# Nanobody edits against a bacterial peptidyl-prolyl cis-trans isomerase

Target, a bacterial peptidyl-prolyl cis-trans isomerase (possibly one domain of it): MRILSALAFALASAVPSAQTPAPAKLPAPPDVAAPPADATKTVSGLATKVITPGTGKDHPAKDDVVTVHYTGWKTDGTMFDSSVARGKPSSFGVARVIAGFGEGLQLMVPGEKRRLWIPEALAYKGQREPKGMLVFDVQLIDIPTHAPPDVKAPPTDAKKTASGLAYRMLQQGTGGRHPRSNSQVQVHYTGWTTDGKMFDSSVVRGQPAEFALDGVIAGWTEGLQLMFEGEKTRFWIPEKLAYGGKQAPYGLLVFDVELLKIQ

Starting nanobody (numbered sequentially, not by an antibody scheme): QVQLQESGGGLVQPGGSLRLSCAASGSVSSLLAIGWYRQVPGKERELVATIFRANPTLFADSARGRFTISRGNAKNTVYLQMNNLKPEDTAVYYCWSLKDLSPSDNTWGQGTQVTVSS

Predicted complex (target, then binder):
């Protein structure tokens, strides 16, 4: 089944691939018909209400990717899409979602749950289903494009190899083998310079990247051989193991890498 | 392999402006980095400015505040706008690109001369 709601959301997304039971319908909020009097209305006409305060400090920017759980209803209470019903969070570029959703995300902090009443002018503008005002519950889980707190240098408890590569596992993998130096791998990755600027990200592009490990910078060739499938690891790659100072990006490079598949 | 062609160099007086263009044989948004280096005779090439695939820019200290880098409306073009030019900006300016994480996947243009002289 092609999920029309995911495509109708005008979000850059991969085709869903899971062989799962039909998602359960989630009950609409009690205020689905219209924003309540205590909702905050922005100058664009977006109405929002914080449902659960967040614990994070930073807001997504327009050029960020966010990881969320969300559920969307029409004002009659009909659910048209939900990551919660699918049992897995979704990632979206803030600039690539409908305007009201993107504006709402930029008001949020990680950990926050917020309800959005998105006027039709900030949604699909009557040009496609679903039409009319759309109501979303959104929980902001993470902003993976934000620089990690340890982007300036490896923490003292990071592991370090003889070459000077430093690393720290962020998520344990499920596989039992490592890539070899000549392996082809499929990854998601994001790279920053030590000033916190993101210079590249497959997560922003919305599509995994594939590399031959014998053709990438030396820190990647070494680093990914330490990983298992499903693992996510942060690397601090000294300049000599990156581009050698001969061309940009310069200096220590920091990458978060998720090893999706050894091919 | 992307091919790069620079244009817009020339002679300009101190305090003047020039806009350099780089035309790529393909989309610049698919490149990890694209930008400009310059070379004074007898010296190594040095960074002037680059724009990364994720949109942040990097400028040499000598360029910061005076130069801007942007992608053009055509998906194959990058511009370097150079303002308040000084004699020390005289150099051959090269468009440069890096395709991805492979260090051998870089490409250089043929260069365009910029001369800042009274």
């Amino acid at each position: 089944m092609r999920i029309l709601s995911a495509l109708a959301f005008a979000l850059a997304s991969a085709v869903p691939s899971a062989q799962t039971p039909a998602p359960a319908k989630l009950p609409a909020p009690p205020d689905v018909a219209a924003p309540p009097a205590d909702a905050t209305k922005t100058v664009s006409g977006l109405a929002t209400k914080v449902i659960t305060p967040g614990t994070g400090k930073d807001h997504p920017a327009k050029d960020d990717v966010v990881t969320v759980h969300y559920t969307g209803w029409k004002t009659d209470g009909t659910m048209f899409d939900s990551s919660v019903a699918r049992g897995k969070p979704s990632s979206f570029g803030v600039a690539r979602v409908i305007a009201g959703f993107g504006e709402g995300l930029q008001l949020m902090v990680p950990g926050e749950k917020r309800r959005l009443w998105i006027p039709e002018a900030l949604a699909y503008k009557g040009q496609r289903e679903p039409k009319g005002m759309l109501v979303f519950d959104v929980q902001l889980i993470d902003i993976p494009t934000h620089a990690p707190p340890d982007v300036k240098a490896p923490p003292t408890d990071a592991k370090k190899t003889a070459s000077g590569l430093a690393y720290r596992m962020l998520q344990q993998g499920t596989g039992g083998r490592h890539p070899r130096s000549n392996s082809q791998v499929q990854v998601h990755y994001t790279g920053w310079t030590t000033d916190g600027k993101m210079f590249d990200s497959s997560v922003v592009r919305g599509q995994p990247a594939e590399f031959a490990l014998d053709g990438v910078i030396a820190g990647w060739t070494e680093g990914l051989q330490l990983m298992f499938e499903g693992e996510k690891t942060r690397f601090w790659i000294p300049e000599k193991l990156a581009y050698g100072g001969k061309q940009a990006p310069y200096g220590l490079l920091v990458f978060d890498v998720e090893l999706l598949k050894i091919q | 392999q992307v091919q790069l062609q620079e244009s817009g160099g020339g002679l300009v007086q101190p305090g003047g402006s020039l806009r350099l263009s780089c035309a790529a044989s393909g989309s610049v948004s698919s490149l990890l980095a694209i930008g400009w280096y310059r070379q004074v005779p007898g010296k190594e090439r040095e960074l002037v400015a680059t724009i990364f695939r994720a949109n942040p820019t990097l400028f040499a200290d000598s360029a910061r505040g005076r130069f801007t880098i942007s992608r053009g409306n055509a998906k194959n073009t990058v511009y370097l706008q150079m303002n308040n030019l000084k004699p020390e900006d005289t150099a051959v300016y090269y468009c440069w690109s890096l395709k991805d994480l492979s260090p051998s996947d870089n490409t250089w243009g043929q260069g365009t001369q910029v001369t800042v002289s009274s």

All structures and binding outcomes here were computed, and none was measured in an experiment.

## Step 1: L31F, R53Y, L98K

With L31F, R53Y and L98K, affinity for the target was predicted to decrease. The binder's R53, in CDR2, had hydrogen-bonded to target Y189 and formed a salt bridge with D200, although it also lay against the like-charged R205. Binder L98 (CDR3) had rested on target Y243, while L31 (CDR1) had no consistent partner. The variant could not be placed reliably, and no single edit could be blamed.

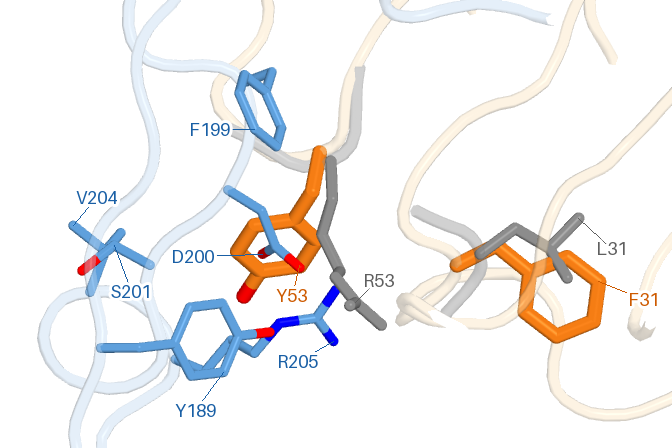
R53Y and L31F near target Y189, D200 and R205, with old side chains gray, new ones orange and target residues blue. In every panel, a dashed line is a polar contact in that particular model; the text counts only contacts that most of the models share.

## Step 2: R53I, P56I, L98I

R53I, P56I and L98I came out strongly unfavorable for predicted binding. Isoleucine could supply neither the charge nor the side-chain hydrogen bond of binder R53. P56I also removed a rigid CDR2 proline that had sat against target K197 and M198. Either loss might have mattered, but the variant's position was too uncertain to tell.

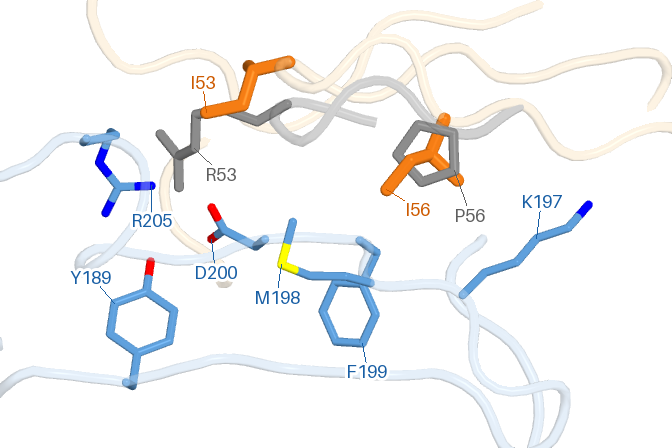
R53I and P56I laid onto the earlier pose, near target Y189, K197, M198 and D200.

## Step 3: L58Q

L58Q: a much worse binder, by prediction. The binder's L58, in CDR2, had leaned on target Y250, and no dependable pose emerged with glutamine. In this background, a polar amide was perhaps a poor substitute for leucine against an aromatic ring.

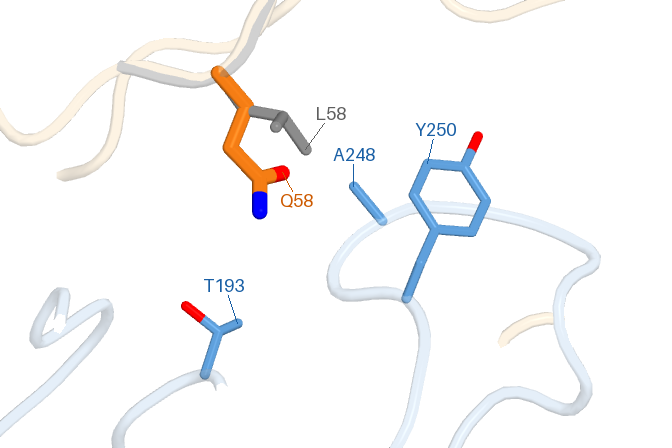
L58Q laid onto the earlier pose, near target A248 and Y250.

## Step 4: R53Y

Basically, R53Y alone pushed predicted binding downward. Tyrosine removed the binder's charge clash with target R205, but also the salt bridge to D200. The trade apparently did not pay here, though the modelled complex was too uncertain to show why.

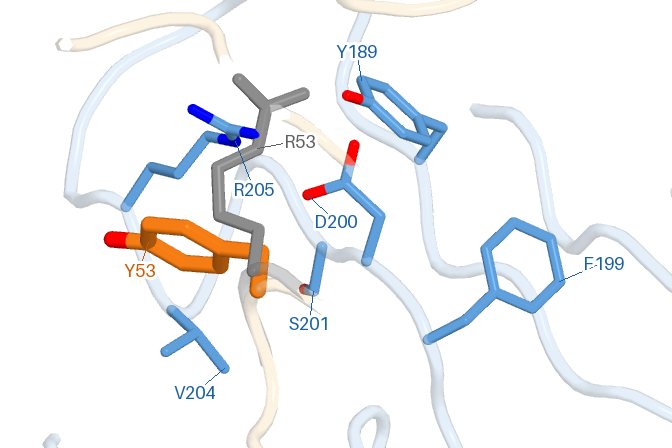
R53Y near target Y189, D200 and R205.

## Step 5: L98K

The L98K mutant showed enhanced target binding in the prediction. The binder's new lysine kept leucine's contact with target Y243 and also reached P249. Lysine's long hydrocarbon stem can lie along rings while its charge stays in water, which may have suited this spot. L98K was carried forward into the working design.

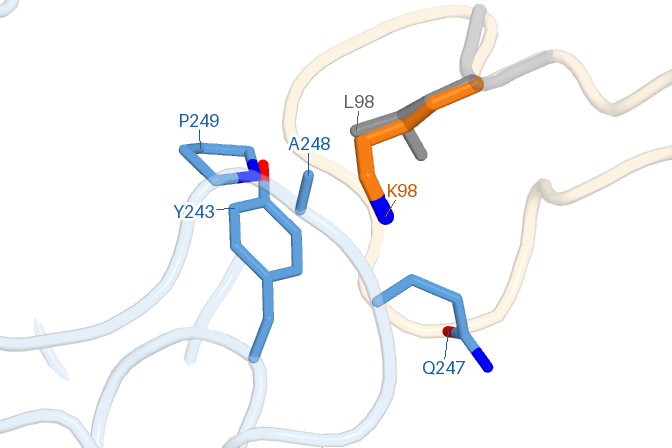
L98K near target Y243, Q247 and P249.

## Step 6: R53K, L101S, P103T

Given R53K, L101S and P103T, affinity was expected to fall sharply. In CDR3, binder L101 had nestled among target F211, V216, W220 and F255, with P103 against V216 and I217. Small polar replacements would leave that hydrophobic pocket poorly filled, a plausible cause. However, R53 changed too, and the variant had no trustworthy pose.

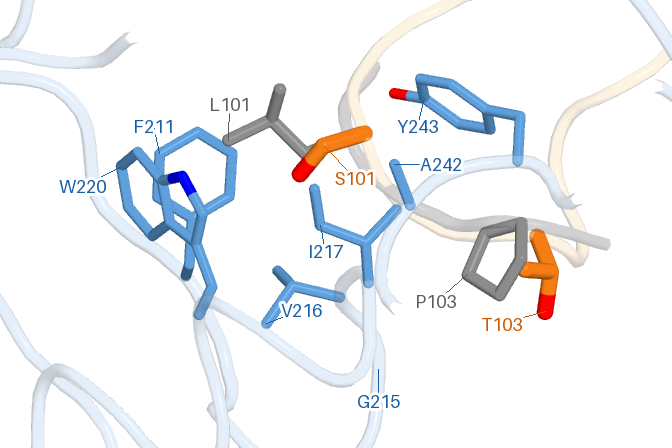
L101S and P103T laid onto the earlier pose, near target F211, V216, I217 and W220.

## Step 7: R53K, A54G, N106S

For modelled binding, R53K, A54G and N106S were very unfavorable. Binder A54 (CDR2) had fitted against target M198, F199 and D200, with a backbone hydrogen bond to F199, while N106 (CDR3) had hydrogen-bonded to Q247. Glycine may have loosened the backbone pairing, and lysine kept the charge of R53 without its flat, multi-donor tip. With the pose unresolved, these remained guesses.

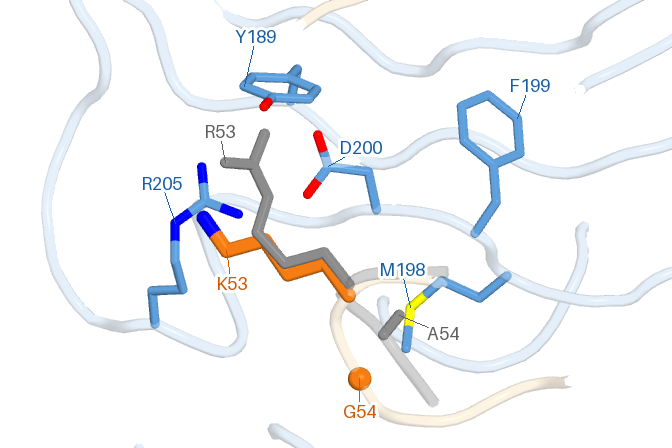
R53K and A54G laid onto the earlier pose, near target Y189, F199 and D200.

## Step 8: R53Y

R53Y, now alongside K98: a worse predicted binder than the working design. Binder Y53 lay against target R205, but gave up arginine's hydrogen bond to Y189, salt bridge to D200 and backbone bond to F199.

Elsewhere, binder S30 gained a backbone hydrogen bond to R205 and K98 bonded to Q247. Binder Y37 and W96 lost their packing against Q247, as did A54 against D200. The gains apparently did not cover the losses.

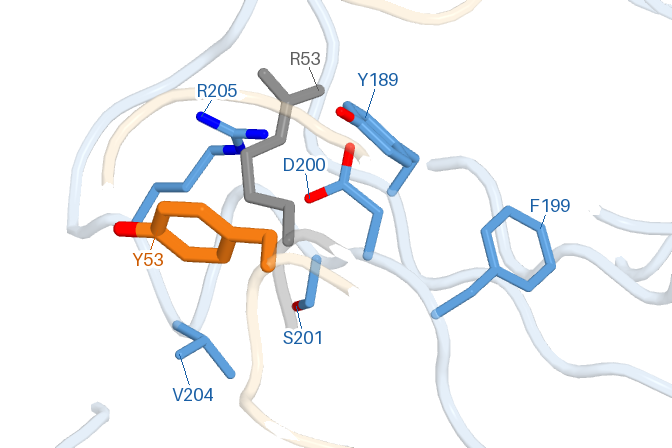
R53Y near target Y189, F199, D200 and R205.

## Step 9: A54M, W96V, D100Y

Together, A54M, W96V and D100Y drove computed binding far downward. Methionine may have crowded the close fit of binder A54 against target M198 through D200. In CDR3, valine removed the broad W96 ring from target Q247 and A248, while tyrosine added bulk where D100 had met F211. No credible pose was found to sort these possibilities out.

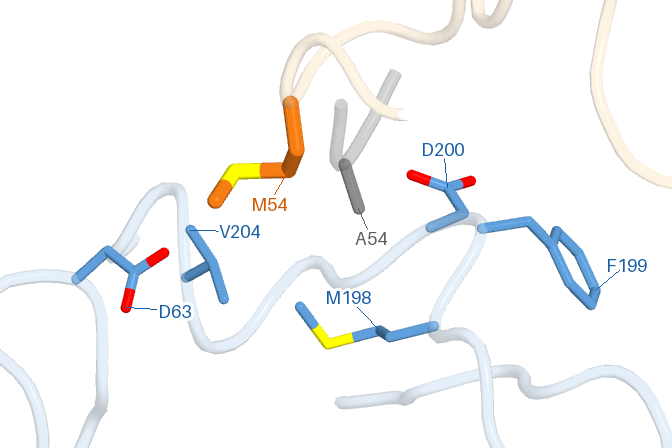
A54M laid onto the earlier pose, near target M198, F199 and D200.

## Step 10: R53D, T57L, N106H

In the R53D, T57L, N106H mutant, predicted binding was greatly diminished. Aspartate would put a negative binder charge beside target D200, replacing attraction with likely repulsion. Binder T57 (CDR2) had made a backbone hydrogen bond to target K197, and N106 had bonded to Q247. The variant's placement was uncertain, so the fate of those bonds was unknown.

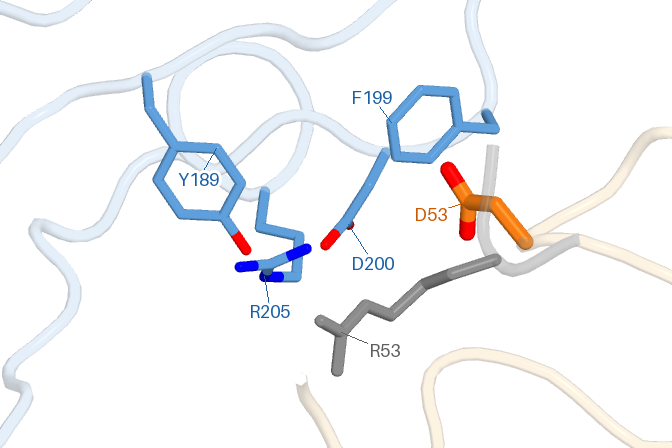
R53D laid onto the earlier pose, near target Y189, D200 and R205.

## Step 11: S102K

With S102K, affinity was expected to stay about the same. Binder S102, in CDR3, had only grazed target G215, V216 and Y243. Lysine settled against G215 without finding a charged partner, which seemed to add little. The working design kept serine.

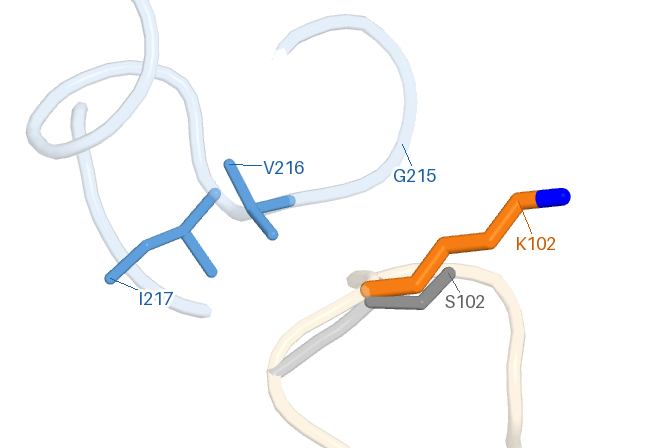
S102K near target G215, V216 and I217.

## Step 12: K98L, S102N, N106S

K98L, S102N and N106S had essentially no effect on predicted binding. Returning binder position 98 to leucine lost target P249, but N102 hydrogen-bonded to the G215 backbone and S106 preserved the bond to Q247. Binder W96 also gained a hydrogen bond to Q247, while Y37 lost its packing there. Gains and losses may have cancelled, and the edits were not kept.

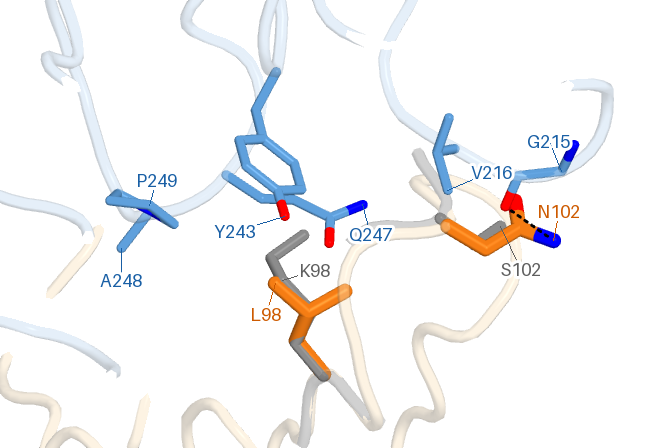
K98L and S102N near target G215, Y243 and P249.

## Step 13: S102V

S102V: a worse binder in the model. Binder V102 touched target G215, as lysine and asparagine had, so the contacts did not explain the drop. Possibly a nonpolar, beta-branched residue suited this loop position less well than polar ones.

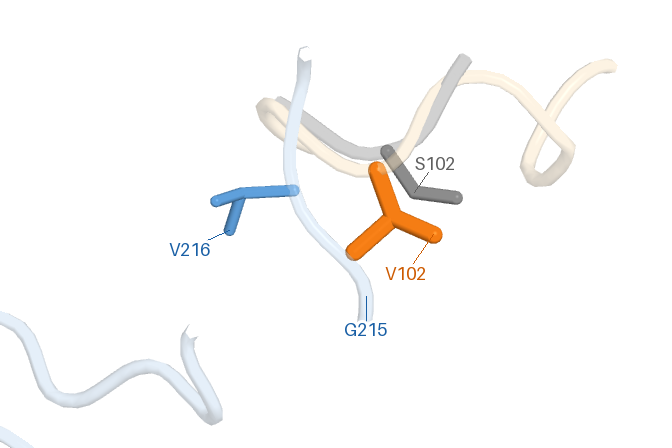
S102V near target G215 and V216.

## Step 14: R53Y, L58Q, S102K

In short, R53Y, L58Q and S102K pushed predicted binding upward. Binder Y53 again lay against target R205 and gave up the bonds to Y189, F199 and D200. Q58 kept the Y250 contact, reached P249 and hydrogen-bonded to the Y250 backbone, something leucine's side chain cannot do. K102 now rested on target F211.

Binder S30 and K98 gained hydrogen bonds to target R205 and Q247, respectively, and P103 reached Y243. The binder lost Y37 against Q247, A54 against D200 and the T57 backbone bond to K197.

Singly, R53Y had been predicted worse, L58Q much worse (before L98K) and S102K neutral. The benefit therefore seemed to depend on the combination, perhaps through a small shift in how the binder sat. All three edits joined the working design.

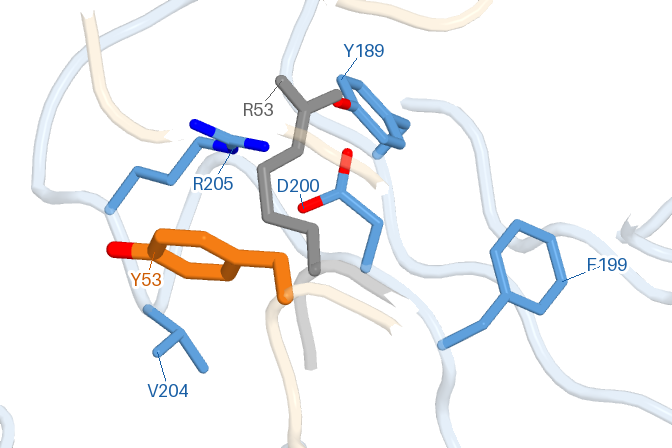
R53Y near target Y189, F199, D200 and R205.

## Step 15: P56S

For the P56S mutant, computed target binding was enhanced. Binder P56 had touched target K197, M198 and F199. Serine stayed against K197 and hydrogen-bonded to the M198 backbone, while binder Y53 recovered the backbone bond to F199. A small polar residue, free of proline's ring, probably let CDR2 align better with this stretch. P56S was carried forward.

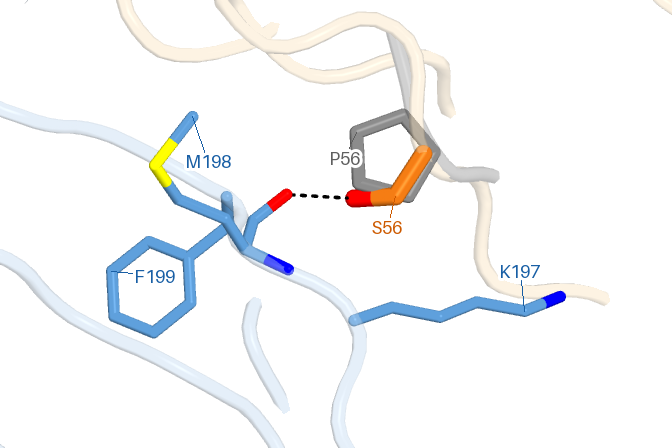
P56S near target K197, M198 and F199.

## Step 16: S56L

With S56L, affinity was predicted to drop steeply. Binder L56 still touched target K197, but the M198 hydrogen bond disappeared. So did the bond from binder Y53 to F199 and the contact of Q58 with P249, although D100 gained contact with F211. Leucine's bulk and lack of a hydroxyl likely upset the CDR2 alignment, and the working design kept serine.

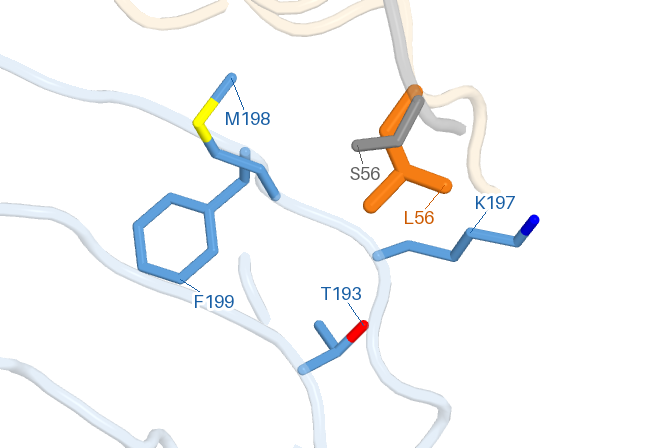
S56L near target K197, M198 and F199.

## The final design and what the target wants

The best design overall came from step 15. It carried R53Y, P56S, L58Q, L98K and S102K, had a confidently modelled interface, and was predicted to bind far better than the start.

Final nanobody: QVQLQESGGGLVQPGGSLRLSCAASGSVSSLLAIGWYRQVPGKERELVATIFYANSTQFADSARGRFTISRGNAKNTVYLQMNNLKPEDTAVYYCWSKKDLKPSDNTWGQGTQVTVSS

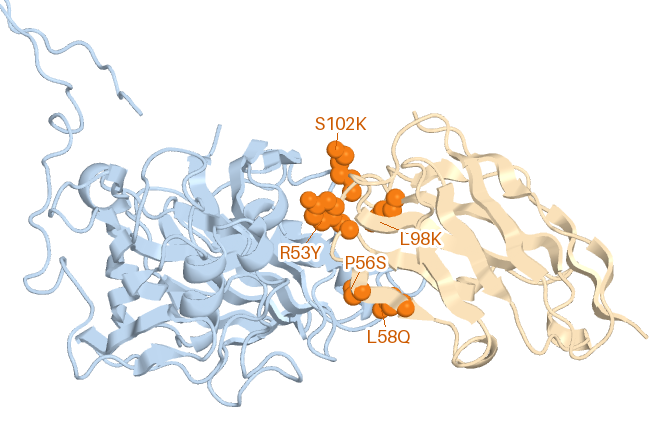
The whole final complex, with the target pale blue, the binder pale orange and side chains that differ from the start as orange spheres.

Along target K197 to D200, the predictions favored close backbone pairing, with a small polar serine at binder 56 and alanine retained at 54. At binder 53, arginine was preferred to tyrosine as a lone choice. Tyrosine against target R205 was favored only together with Q58 and K102.

Around target Y243 and Q247 to Y250, the favored design combined packing with hydrogen bonds. It used binder K98, Q58 and the unchanged Y37, L47, F52 and W96. The hydrophobic pocket of target Y189, F211, W220 and F255 held binder L101, with P103 alongside on V216 and I217. Neither was edited alone, so the case for keeping them rested mainly on their contacts.

The predictions argued against leucine at binder 56, valine at 102, and R53Y or L58Q without their partners. More tentatively, since these edits came only in groups, they discouraged an acid at 53, glycine or methionine at 54, and small polar residues at 101 and 103.